The target is the sensor of an ECF-type sigma factor from Bacteroidota.

Target sequence: MRKIFTILCLSFYLVAQTANAQQQDTKFESLRVAFITDYVQLTPEESQKFWPVYNQYRAELKSLRKQYMASDRDDEDPGFADRKIEYAQKKLDIQKKYRPQLEQVIGAKKYSLLLSAEDKFKQELLRNIQERKK

Starting binder: PSPAEIKRAAFIAEIEEYLDLAYELADDKSGNPKRYKSAKNLGHAIDDFIEAVQEDGADAEETLEEVEKKVRKVTRPLLQQ

Predicted structure:
């Protein structure tokens, strides 16, 4: 009896740890997936092809933005202007790289809806954060 | 890895989502310039906090609540816009 409960508790704990690790970057991502899927009206077929591409796009933007913003602490740094221009160029390059791949999966009309969905999701996320207490 | 290390990694991953949001808001050009700077300053504070936790092993529960309070304070005016 006691050993069976210990094994079950350890198994539950291990499953919870694995789910926690997989969900560490997905807390807001689960909300984003649901919101974008509904707003753009992604079909199951579109979703299967869309999310791998969209997630890769967001990962590249996130990595670039983190790198730039973490270093952007002193406006008096002589390299500030060059880094700002370089960041803007790299961000645009990423957007241009992924737009045709996304449009190939969901089409131009749904791509335009995606751009709107991203803006509206930002407001939804801010609202969600205010409703979280503790 | 130990259970404590797993818990710390999960905590840092959760705080990183707030960091990503803060930097995304700092990059948003559609809003008020003062709020962009506030969001960037929040991102820097979170970035520095993550570094300190990785070096010093700060109490995860106490520090998560502090981060969430700061995020709510900085982001509340953005919702009213």
């Amino acid at each position: 009896m006691r050993k069976i409960f210990t094994i079950l508790c350890l198994s539950f704990y291990l499953v919870a740890q694995t789910a926690n690790a997989q969900q560490q970057d997905t807390k807001f991502e689960s909300l984003r997936v649901a919101f974008i899927t509904d707003y753009v009206q992604l079909t199951p077929e579109e979703s299967q092809k869309f999310w791998p591409v969209y997630n890769q796009y967001r990962a590249e933007l996130k990595s670039l933005r983190k790198q730039y913003m973490a270093s952007d602490r002193d406006d008096e740094d002589p390299g500030f202007a060059d880094r700002k221009i370089e960041y803007a160029q790299k961000k645009l390059d990423i957007q241009k790289k992924y737009r045709p791949q996304l449009e190939q999966v969901i089409g131009a009309k749904k791509y335009s809806l995606l751009l709107s969905a991203e803006d509206k999701f930002k407001q939804e996320l801010l609202r969600n954060i205010q409703e979280r207490k503790k | 890895p130990s259970p404590a290390e797993i818990k710390r990694a999960a905590f840092i991953a959760e705080i990183e989502e707030y960091l990503d949001l803060a930097y995304e808001l700092a990059d948003d050009k559609s809003g008020n310039p003062k709020r962009y700077k506030s969001a960037k300053n929040l991102g820097h504070a979170i970035d520095d906090f993550i570094e300190a936790v990785q070096e010093d092993g700060a109490d995860a529960e106490e520090t998560l609540e502090e981060v969430e309070k700061k995020v709510r304070k900085v982001t509340r005016p953005l919702l009213q816009q």

All structures and outcomes here come from prediction, and none from laboratory measurement.

Problem: How does changing Y to V at binder position 18, in helix 1, affect the starting design?

Solution: The candidate ranks far worse. Y18 rests against the target's F28, whereas valine makes no lasting contact, probably because it is too short to reach that ring. The starting design remains the running best.

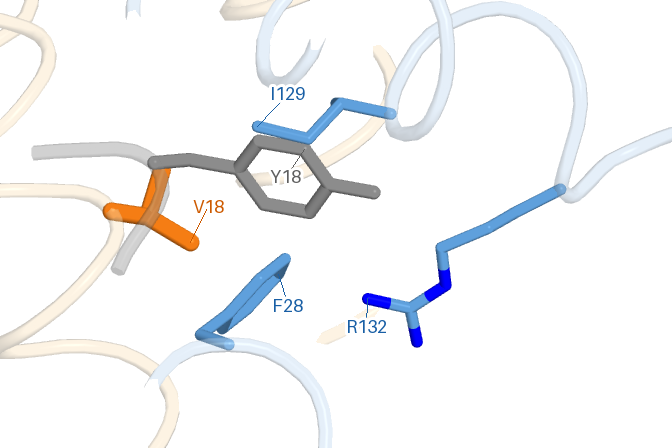
Y to V at position 18 near target F28, I129 and R132, with the old side chain gray, the new one orange and target residues blue. Only one of the repeated predictions is pictured each time, with dashes for its possible hydrogen bonds; only those that persist from model to model count as bonds in the text.

Problem: What follows from R to P at position 72, in helix 3?

Solution: A much weaker binder is expected. R72 lies against target I129 and Q130 and hydrogen-bonds to Q130 through its backbone. Proline loses these contacts, only grazes target K133, and may distort the helix.

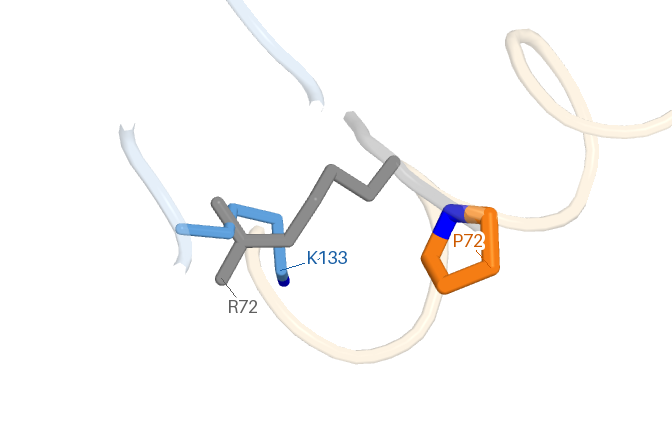
R to P at position 72 near target K133, with the old binder laid onto the new pose.

Problem: Does L to F at position 19, in helix 1, help?

Solution: No, it ranks far worse. L19 meets target K66, but phenylalanine meets M69 instead and the binder shifts. Binder A26 loses M69 and Y23 loses K66, suggesting that the ring disrupts its neighbours' fit.

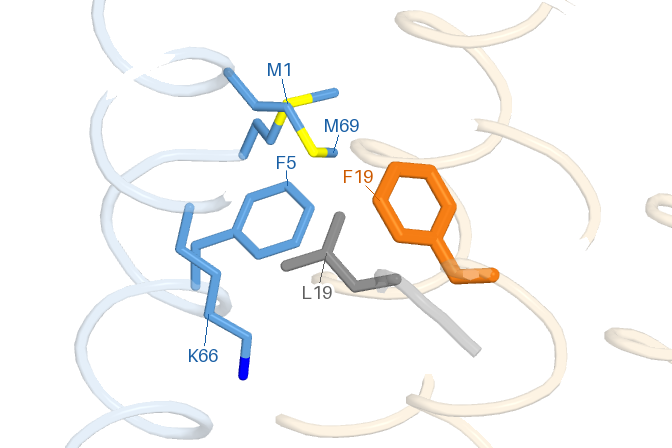
L to F at position 19 with target K66 and M69.

Problem: How does K to R at position 40, in helix 2, compare?

Solution: The ranking is essentially unchanged, and lysine stays. Arginine keeps the salt bridge to target D72 and adds one to D75, but gives up contact with M69. Either positive side chain seems to suit this acidic loop.

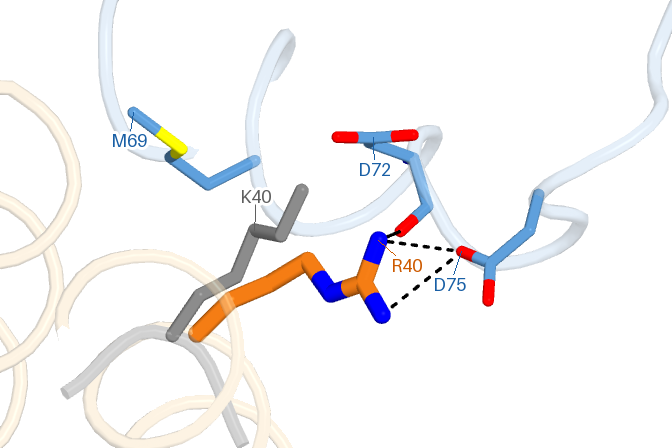
K to R at position 40 with target M69, D72 and D75.

Problem: What happens with L to Y at position 25, V to L at 71 and R to G at 72?

Solution: This candidate ranks far worse, and no reliable complex emerges. Binder L25 touches target K122 and L126, while V71 and R72 cover I129. Larger side chains may crowd this largely hydrophobic surface and glycine may loosen helix 3, but the effects cannot be separated.

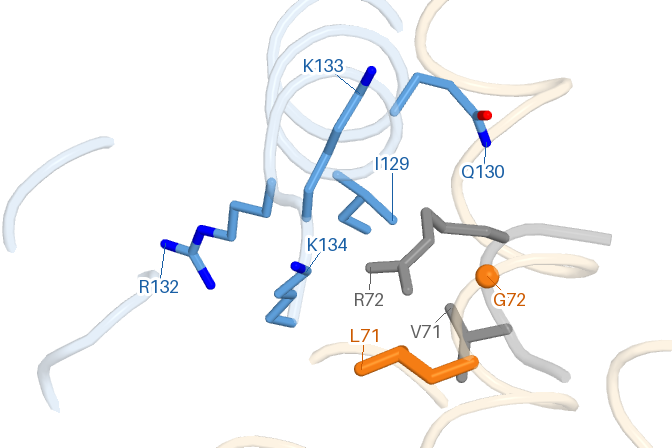
R to G at position 72 and V to L at 71 near target I129 and Q130, laid onto the earlier design's pose.

Problem: What does H to D at position 44, in helix 2, do?

Solution: It is expected to give a weaker binder. Aspartate forms a salt bridge with target R73 but loses histidine's hydrogen bonds to the backbone of M69 and D72. Binder K40 takes those over, giving up its D72 salt bridge and approaching the like-charged R73. The trade appears unfavorable.

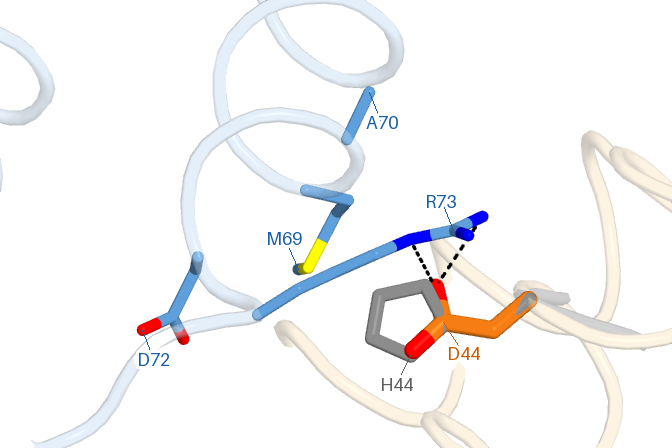
H to D at position 44 with target M69, D72 and R73.

Problem: What comes of reversing a charge in helix 3, with R to E at position 76?

Solution: The candidate ranks about level and is not kept. Glutamate still leans on target Q130 without arginine's hydrogen bond, so neither that bond nor the positive charge seems essential.

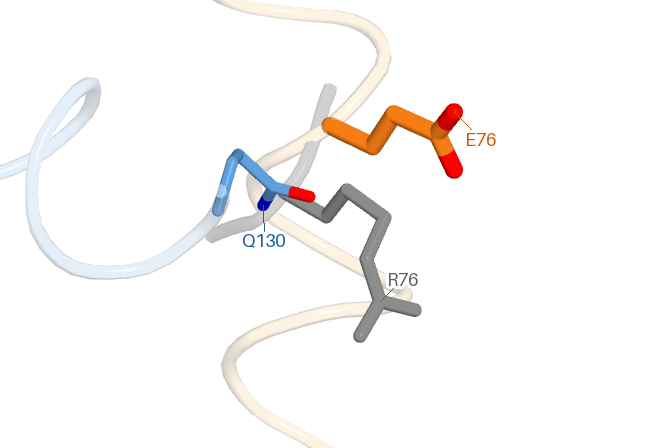
R to E at position 76 beside target Q130.

Problem: How do E to D at position 17, E to R at 68 and R to K at 76 fare together?

Solution: They leave the ranking much as it is, and the running best stands. Binder D17 preserves contact with target F28, and K76 with Q130. Position 68 goes from brushing target K134 to no lasting contact, so probably little is at stake there.

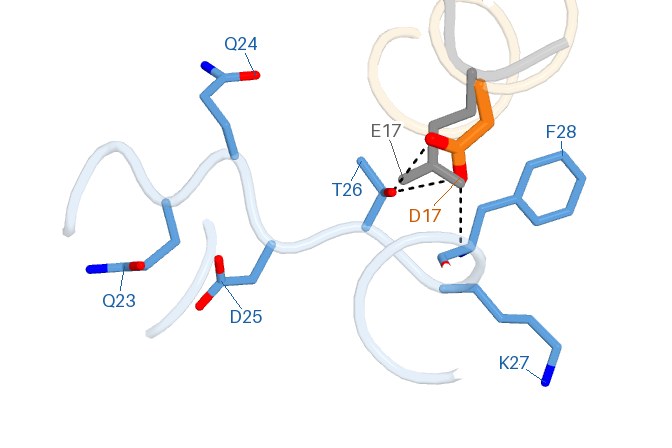
E to D at position 17 near target K27 and F28.

Problem: What is the effect of A to M at position 10, Y to Q at 23 and E to D at 68?

Solution: A far weaker binder is predicted, with no dependable placement on the target. Binder A10 and E68 have little or no target contact, whereas Y23 spans target R65, K66 and M69. Losing that broad ring is the likeliest cause, though it is not tested alone.

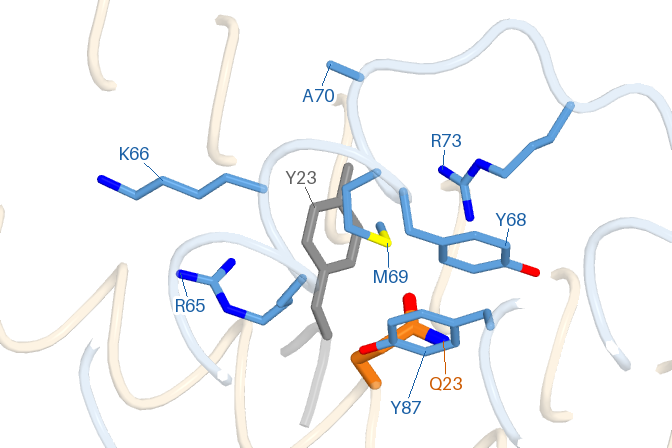
Y to Q at position 23 with target R65, K66 and M69.

Problem: How does the design take I to F at position 6, A to L at 13 and L to R at 79?

Solution: It ranks much worse, and its position on the target becomes uncertain. Binder I6 has no regular target contact, A13 touches target Q24, and L79 nestles against L126, R127 and Q130. Arginine at 79 could be repelled by R127, although the other changes may contribute.

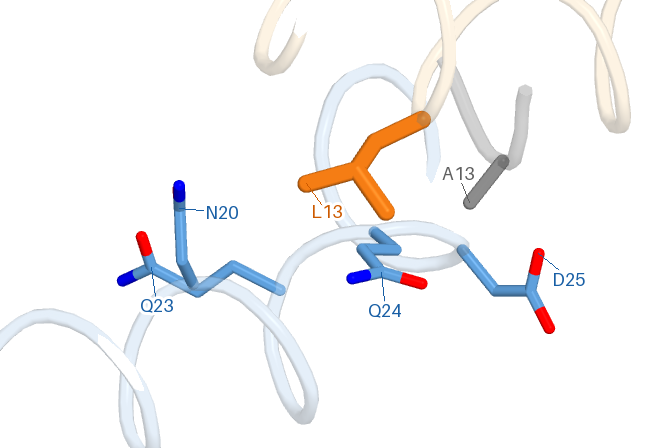
A to L at position 13 near target Q23 and Q24, laid onto the earlier design's pose.

Problem: Does K to N at position 29, at the end of helix 1, matter?

Solution: Yes, it ranks better and becomes the running best. Neither residue holds a target contact, so there is no direct explanation. Nearby, binder E24 and D27 gain salt bridges to target K122 and R65, and removing a positive charge may ease the approach to this basic surface.

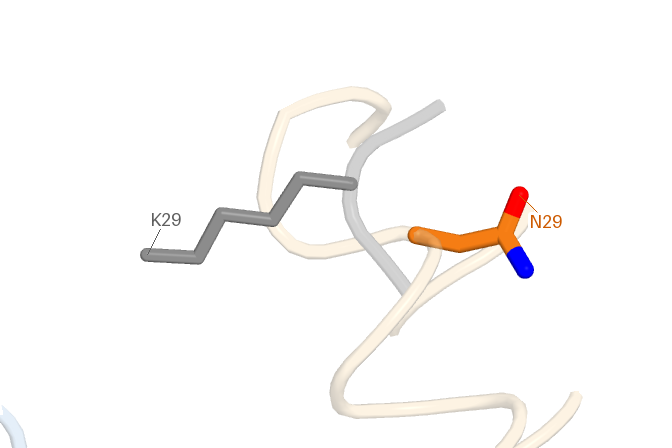
K to N at position 29, with no target residue close enough to be drawn.

Problem: With N29 in place, what do Y to L at position 18, Y to E at 23 and K to Y at 37 do?

Solution: Together they rank worse. Binder L18 keeps target F28 but loses I129, and E23 pairs with R65 but loses K66. Y37 touches target D75 without lysine's salt bridge. Any of these losses could be responsible.

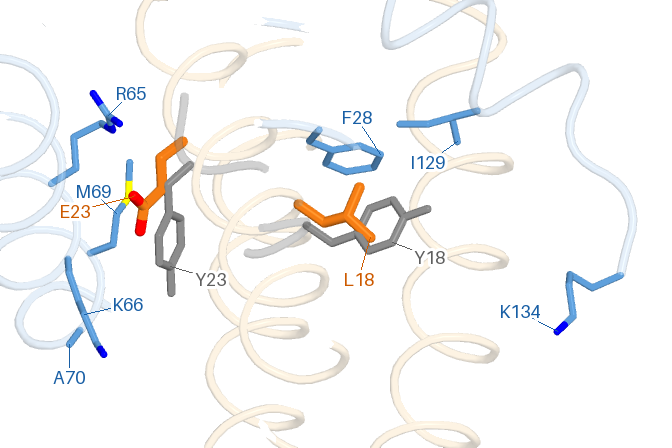
Y to E at position 23 and Y to L at 18 with target F28, R65, K66, M69 and I129.

Problem: What results from F to D at position 11, E to D at 16 and L to E at 19, all in helix 1?

Solution: The candidate is expected to be a stronger binder and becomes the running best. Position 11 stays off the interface. Binder D16 gains a salt bridge to target K62, and E19 keeps leucine's contact with K66 while also pairing with its charge. Binder D20 switches its salt bridging from K62 to R58 and R65. Charge matching plausibly helps, though no single change can be credited.

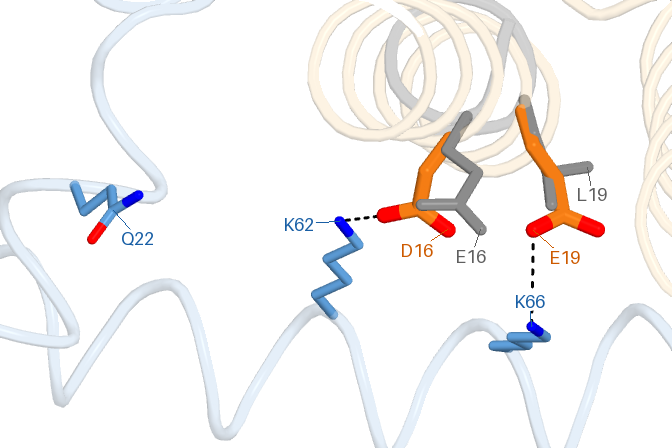
L to E at position 19 and E to D at 16 with target K62 and K66.

Problem: Building on that design, how do S to L at position 30, Y to E at 36 and R to F at 72 perform?

Solution: The ranking gets worse. Loop position 30 only skims target K84 either way. Binder Y36 touches target M69 and hydrogen-bonds to D72, whereas glutamate sets a like charge beside D72. F72 retains target Q130 but loses I129. Both the repulsion and the lost contacts may count.

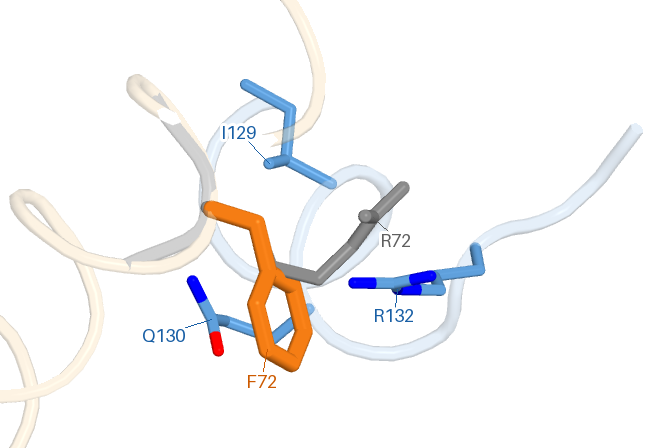
R to F at position 72 near target I129 and Q130, with the old binder laid onto the new pose.

Problem: What about E to L at position 24, A to P at 26 and R to P at 72?

Solution: This candidate ranks far worse, without a trustworthy bound arrangement. Leucine cannot keep E24's salt bridge to target K122, and proline may bend helix 1 where A26 meets target M69. Proline at 72, very costly on its own earlier, might be enough to explain the drop.

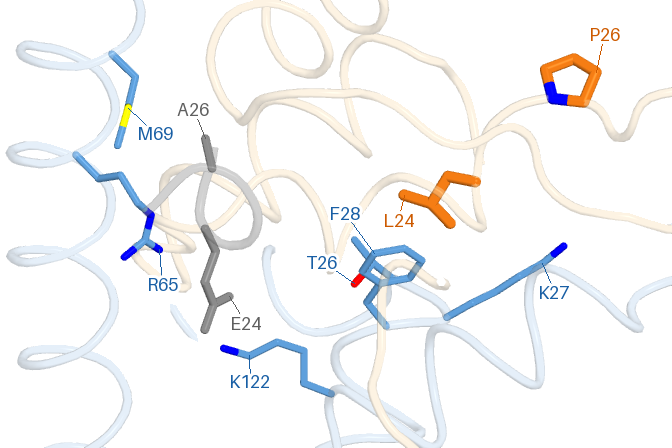
E to L at position 24 and A to P at 26 near target R65, M69 and K122, laid onto the earlier design's pose.

Problem: Where do A to M at position 13, E to K at 14 and D to Y at 47 leave the design?

Solution: It is predicted to bind more weakly. Binder M13 reaches target Q23, but K14 loses glutamate's contacts with T26 and K27 and sits near the positive R132. Y47 gives up aspartate's salt bridge to target R73. Poorer charge matching is a reasonable inference.

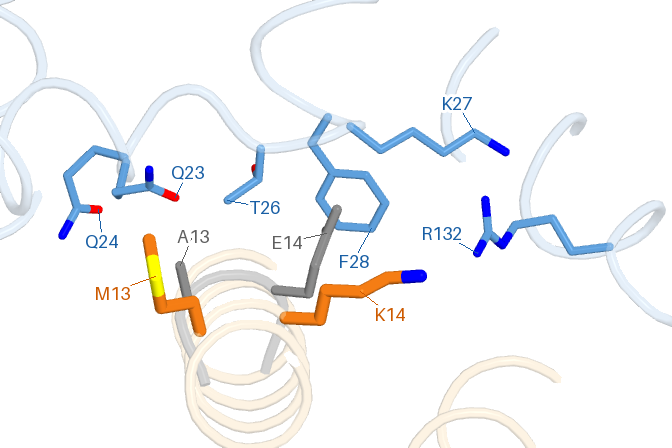
A to M at position 13 and E to K at 14 with target Q23, T26, K27 and R132.

The best design overall carries F to D at position 11, E to D at 16, L to E at 19 and K to N at 29, and it ranks far better than the start.

Final sequence: PSPAEIKRAADIAEIDEYEDLAYELADDNSGNPKRYKSAKNLGHAIDDFIEAVQEDGADAEETLEEVEKKVRKVTRPLLQQ

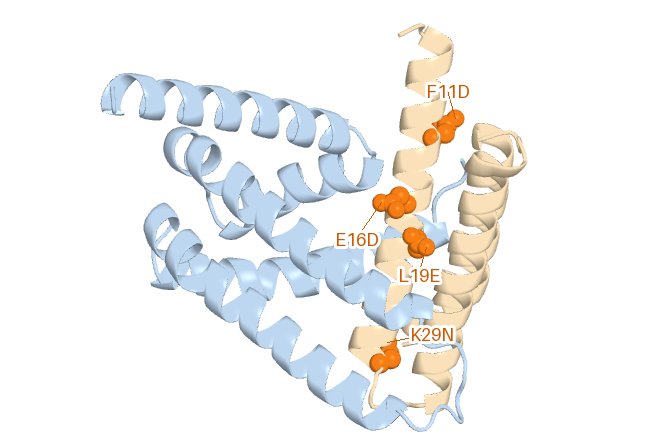
The final complex, with the target pale blue, the binder pale orange and the changed side chains as orange spheres.

The predictions favor an acidic helix 1, with binder D16, E19, D20, E24, D27 and D28 facing target R58, K62, R65, K66, K91 and K122. Among these charges they favor broad rings: Y18 against target F28 and I129, and Y23 across R65, K66 and M69.

In helix 2, the modelled interface pairs positive side chains at 37 and 40 with target D75 and D72, and D47 with R73, while Y36 and H44 supply hydrogen bonds. In helix 3, V71, R72, T75 and L79 cover the target surface around L126, I129 and Q130, and position 76 tolerates either charge.

The predictions argue against valine at 18, phenylalanine at 19, aspartate at 44 and proline at 72. Less certainly, since the changes come in groups, they discourage replacing Y23 or placing like charges opposite the target's at 14, 36 and 79.